The target is a bacterial ferredoxin.

Target sequence: MKVWIDQDLCTGDGLCEEIAPDVFTLLDDGLAYVRDKGKTLSDPGGVEGLAVVPAGQEDGTIESAEECPGECIFIEVD

Starting minibinder: GHPFNIIKSESAEAVREALAEYKKWKKAGGSDEELRRRVIEILEEQYEIALRNGDENAARFIARMLAEVLN

All structures and effects on binding described here come from computation, not experiment.

What happens when the binder's strand takes the substitution I7W?

Prediction: The change is predicted to be harmless. The side chain trades contact with target E76 for F74, while its backbone keeps the hydrogen bonds to target I75 and V77. That strand pairing may matter more than the side chain.

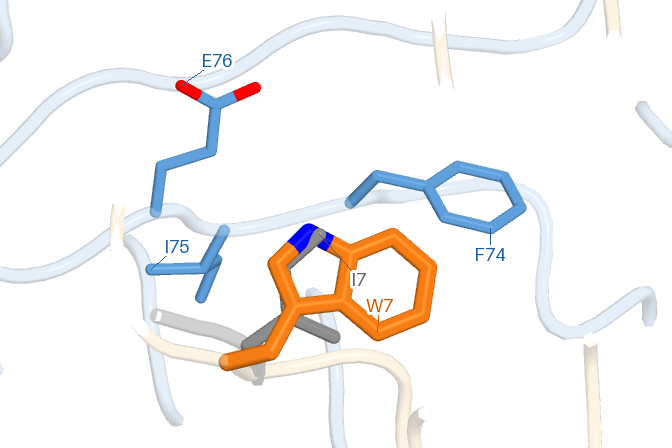
I7W beside target F74, I75 and E76, with the old side chain gray, the new one orange and target residues blue. Throughout, dashed lines are the polar contacts of just the one model drawn; a bond that most other predictions lack is treated as absent in the text.

How do A12Y and K23R fare in the binder's first helix?

Prediction: They come out level with the baseline. A12 lies against target E76, whereas Y12 reaches W4, V47 and L50 and hydrogen-bonds to the V47 backbone. R23 keeps the salt bridges to target D6 and D8, and binder R16 switches its salt bridge from E76 to E48. New contacts need not bring a net gain.

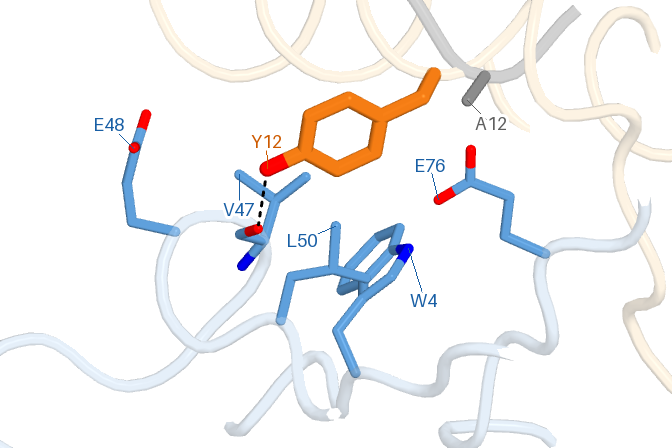
A12Y with target W4, V47, E48, L50 and E76.

What if histidines enter the binder through I7H and R16H?

Prediction: This candidate is expected to be a weaker binder. It has no reliable pose, so only the old contacts offer clues. Both original residues touch target E76, and a shorter, mostly neutral histidine would struggle to reproduce R16's salt bridge.

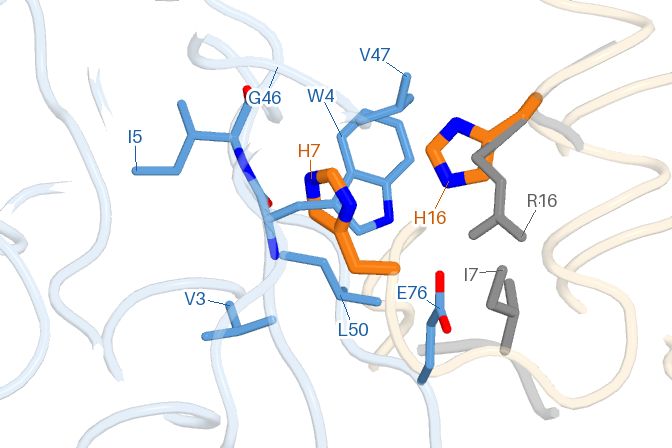
I7H and R16H laid onto the baseline pose, near target W4, V47 and E76.

Suppose the binder's first helix takes S9D, R16P, L19V and K23M?

Prediction: The combination is computed to be highly unfavorable, and its placement is uncertain. It removes the charges that pair with target E76, D6 and D8, shortens the side chain on W4, and puts an acid near D78. Proline may also disrupt the helix. No single cause can be separated out.

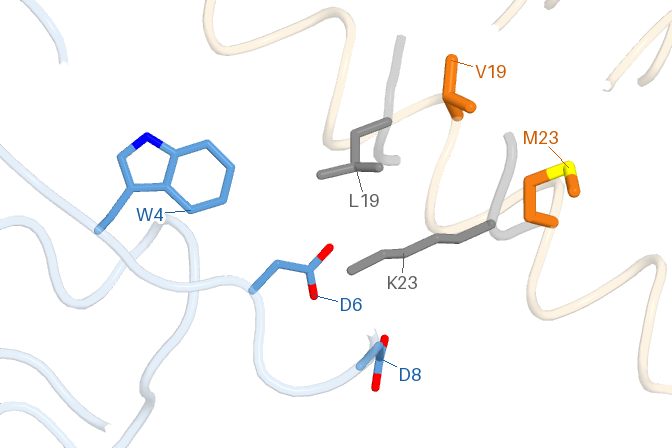
K23M and L19V laid onto the baseline pose, near target W4, D6 and D8.

What about K8Q and S9L, where the binder's strand meets that helix?

Prediction: The pair comes out behind, without a dependable pose. K8 only grazes target V77, but the S9 hydroxyl hydrogen-bonds to D78 and the V77 backbone. Leucine cannot do that, which may explain the loss.

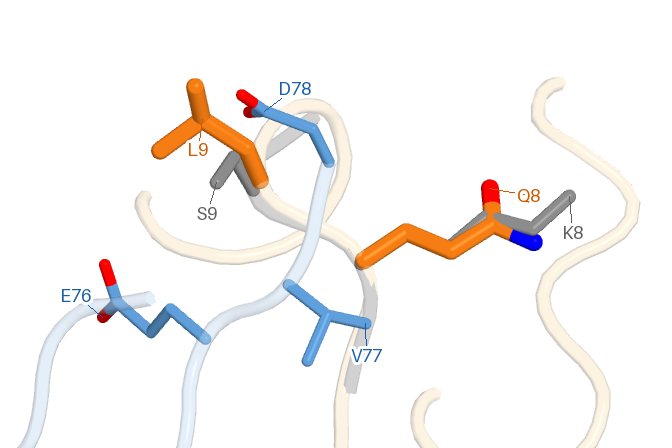
S9L and K8Q near target E76, V77 and D78.

What does A12G alone do to the binder?

Prediction: It is expected to make a much stronger binder, and becomes the baseline. Removing the methyl group leaves little contact with target E76. Binder L19 gains target V47, while binder R64 loses its salt bridge to E71. The helix may settle differently, but these contacts do not explain so large a gain.

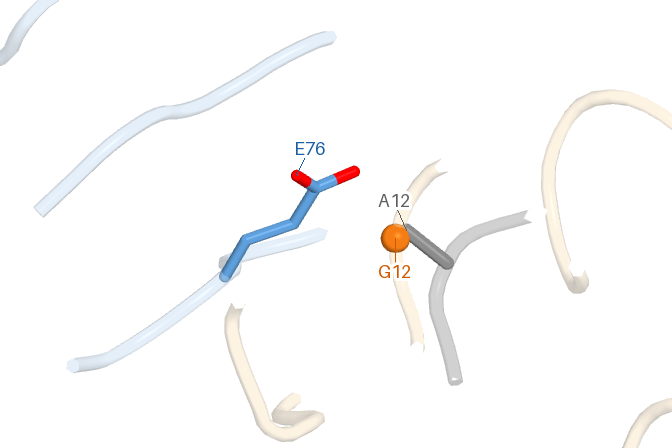
A12G beside target E76.

Where do H2P and F61V, far apart in the binder's sequence, leave things?

Prediction: They come out ahead and are carried forward. Position 2 shifts from brushing target E71 to brushing E66, and the smaller V61 still touches F74. Proline might stiffen the opening loop, though neither substitution can be credited alone.

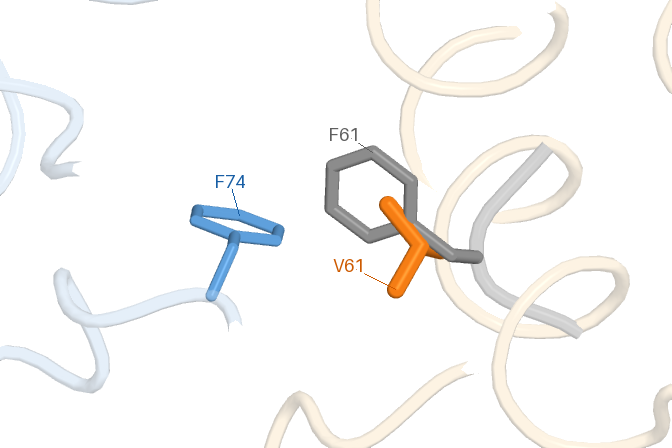
F61V beside target F74.

Does lengthening that side chain in the binder's third helix with V61L matter?

Prediction: It is computed to be neutral, so V61 stays. Both residues rest on target F74, suggesting that either aliphatic shape suits this ring.

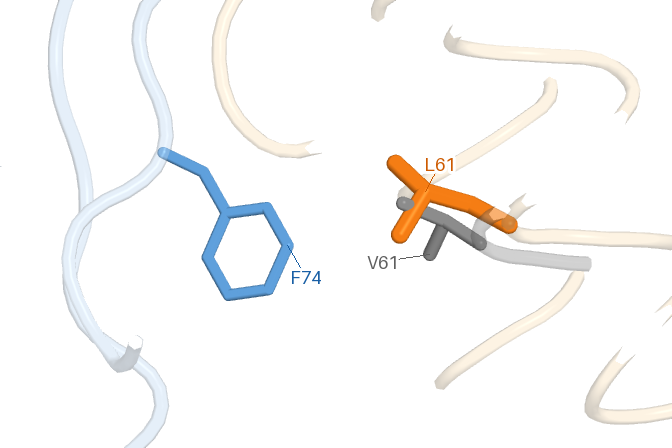
V61L beside target F74.

What follows from putting an aromatic ring in the binder with R16F?

Prediction: The substitution is predicted to be very harmful. Phenylalanine keeps the contacts with target W4 and V47 but cannot form the salt bridge to E76, and several contacts elsewhere shift. Arginine probably fits because it offers both a hydrocarbon stem and a charged tip.

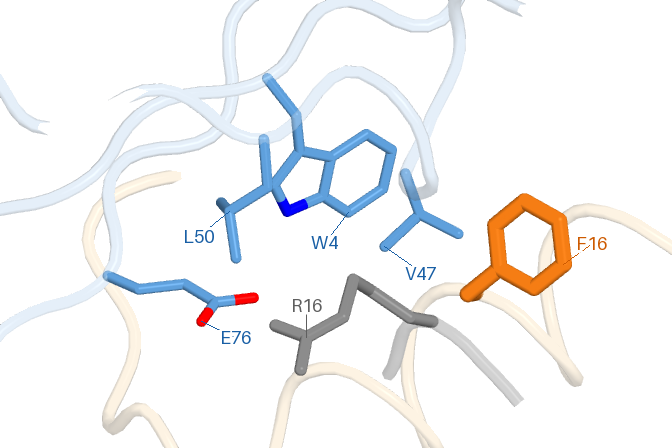
R16F with target W4, V47, L50 and E76.

How does the binder respond to F4Y, V15L, L19F and K23R together?

Prediction: This candidate falls far behind. Y4 gains a hydrogen bond to target E71, L15 stays on W4 and F74, F19 exchanges V47 for F74, and R23 retains both salt bridges. Enlarging neighbors 15 and 19 together might crowd target W4, but the contacts show no clear cause.

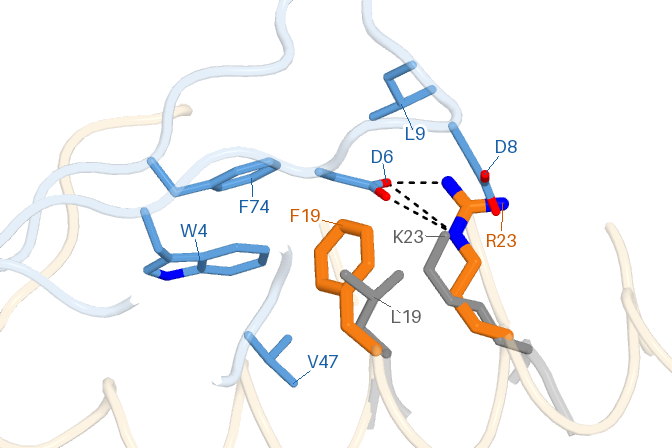
L19F and K23R with target W4, D6, D8, V47 and F74.

And if the binder's substitutions are F4Y, L19Y, Q46R and V61L?

Prediction: The set is computed to be favorable, and all four enter the baseline. Y19 keeps leucine's contacts with target W4, D6 and V47, adds F74, and hydrogen-bonds to D6. Binder R16 also reaches target L50. Y4 and R46 make no lasting target contact, and L61 remains on F74. Y19 is thus a plausible contributor, although it is not tested alone.

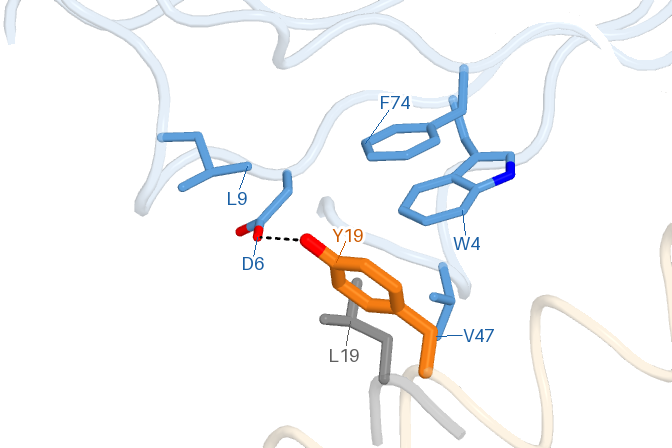
L19Y with target W4, D6, V47 and F74.

What does the binder substitution I7W do on this baseline?

Prediction: Here it is expected to give a weaker binder. W7 preserves the backbone pairing and the contact with target E76 while adding W4 and F74. Binder Y19 also uses those two rings, so competition for space could explain why a previously tolerated substitution now carries a cost.

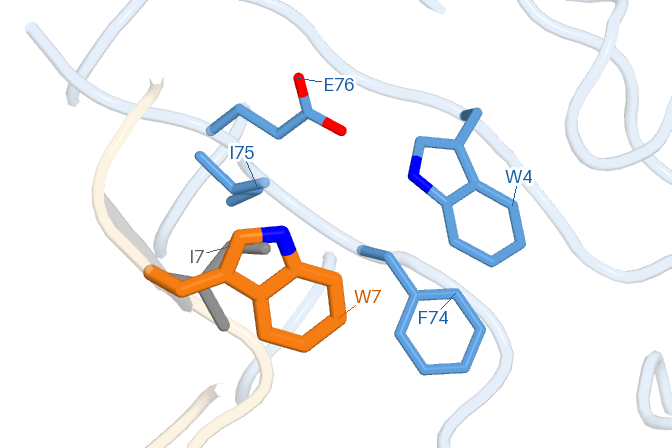
I7W with target W4, F74, I75 and E76.

What if the binder's position 12 regains a side chain through G12H?

Prediction: The candidate comes out far behind. Where glycine hardly meets target E76, histidine presses on it and hydrogen-bonds to the V77 backbone. It may disturb the seating that glycine allows. Size alone is an incomplete explanation, since tyrosine, pointing elsewhere and accompanied by K23R, roughly matches alanine.

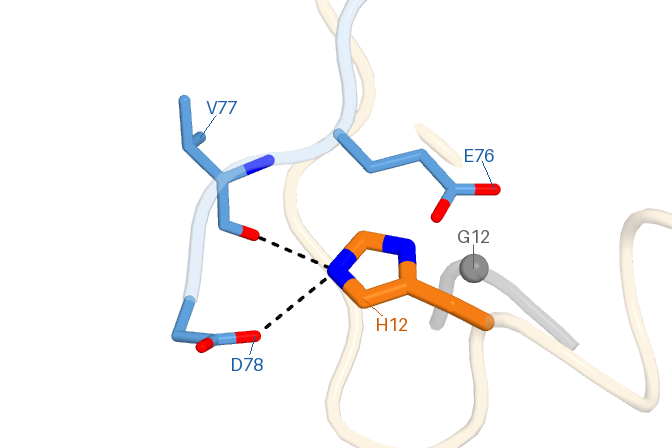
G12H with target E76, V77 and D78.

What is the effect of removing a binder charge with K23Q?

Prediction: This is predicted to be harmless, and the baseline keeps K23. Salt bridges to target D6 and D8 give way to a hydrogen bond with D6. A neutral polar partner appears sufficient here.

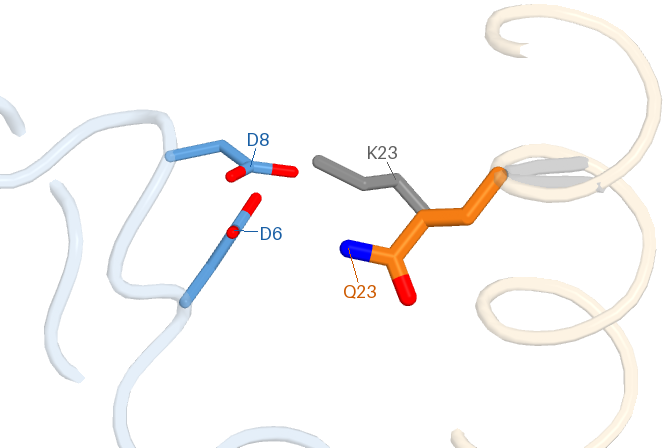
K23Q with target D6 and D8.

How do N5A and Y19L affect the binder?

Prediction: Together they are computed to be unfavorable. A5 keeps its backbone pairing with target I75 but loses asparagine's hydrogen bonds to the E71 and I73 backbones. L19 gives up target F74 and the hydrogen bond to D6. Either loss could account for the decline.

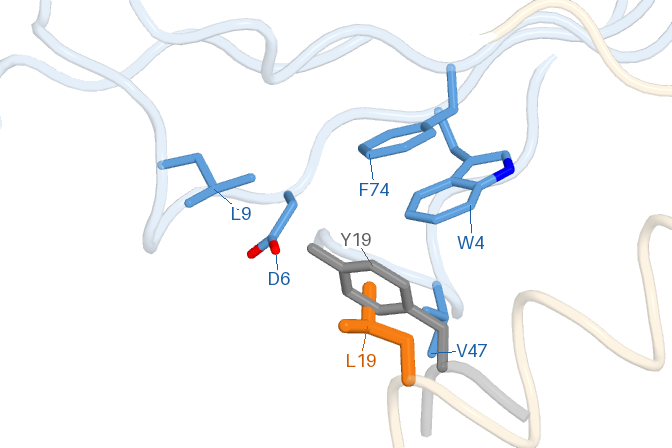
Y19L with target W4, D6, V47 and F74.

What comes of pairing K8I with R16Q in the binder?

Prediction: A much weaker binder is expected. Position 8 still only skims target V77. Q16 keeps V47 but loses W4 and L50, and its link to E76 becomes a neutral hydrogen bond. Alongside R16F, this suggests that arginine's reach and charge both matter.

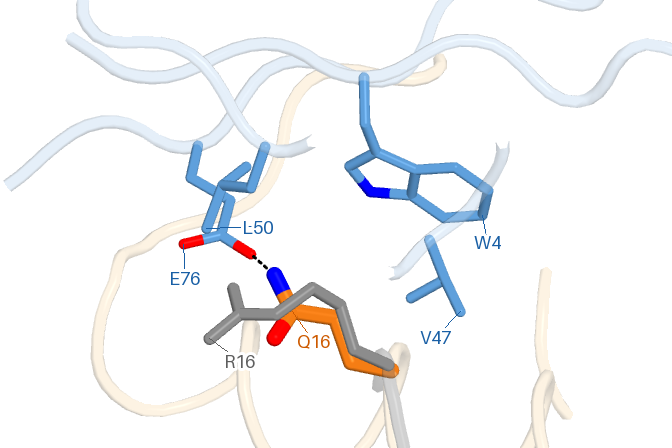
R16Q with target W4, V47, L50 and E76.

Suppose the binder receives P2S, I7F, R16E and Y19A?

Prediction: These are predicted to be severely harmful, and no trustworthy pose emerges. Judging from the baseline, E16 would face the like charge of target E76, and A19 would leave W4, V47 and F74 less covered. The shares of P2S and I7F are unknown.

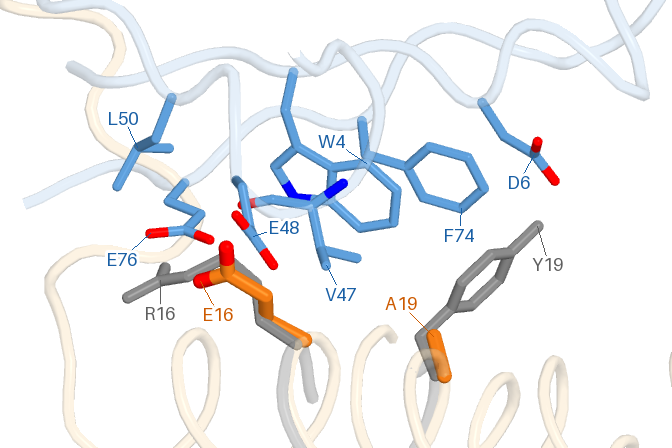
Y19A and R16E laid onto the baseline pose, near target W4, D6, V47, F74 and E76.

What results from G1H, S9D, Y19L and K27H in the binder?

Prediction: The candidate ends up far behind. H1 loses the backbone hydrogen bond to target E66, and L19 again loses F74 and the bond to D6. D9 gains a salt bridge to target K2 but sits near the acids E76 and D78, where repulsion may outweigh it. Position 27 stays marginal to target D8. The effects cannot be separated.

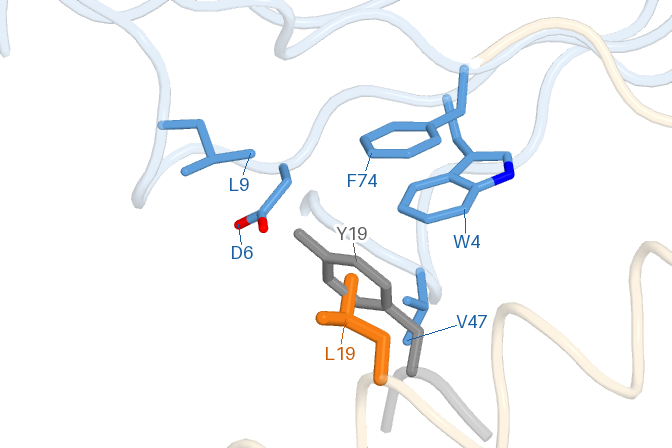
Y19L with target W4, D6, V47 and F74.

The best design overall carries H2P, F4Y, A12G, L19Y, Q46R and F61L. It is expected to be a much stronger binder than the start, and its interface is modelled with confidence.

Final sequence: GPPYNIIKSESGEAVREAYAEYKKWKKAGGSDEELRRRVIEILEERYEIALRNGDENAARLIARMLAEVLN

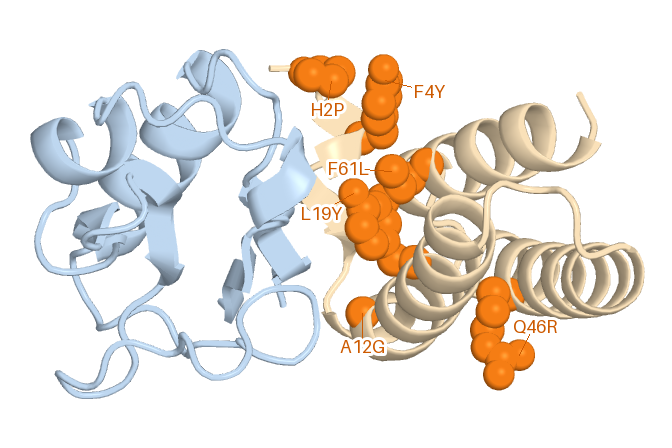
The final complex, with the target pale blue, the binder pale orange and side chains that differ from the start as orange spheres.

What, then, does this target want? The predictions favor a binder whose residues 5 to 9 pair through their backbone with target I75 and V77. Around that pairing they favor asparagine at 5 for the target's E71 and I73 backbones, isoleucine rather than tryptophan at 7, and a small neutral hydrogen-bonding residue, serine, at 9 beside target D78.

On the binder's first helix, they favor glycine at 12 and arginine at 16, which lies across target W4, V47 and L50 and pairs with E76. Tyrosine seems to suit 19, with its ring against the target's hydrophobic patch and its hydroxyl at D6. Binder position 23 accepts lysine or glutamine, and 61 accepts valine or leucine against target F74.

The predictions argue against replacing binder R16, placing histidine at 12, or bringing acids near target E76 and D78, though the evidence on acids comes only from combined substitutions. Extra bulk around target W4 and F74 also calls for caution, since more contacts do not reliably improve predicted binding.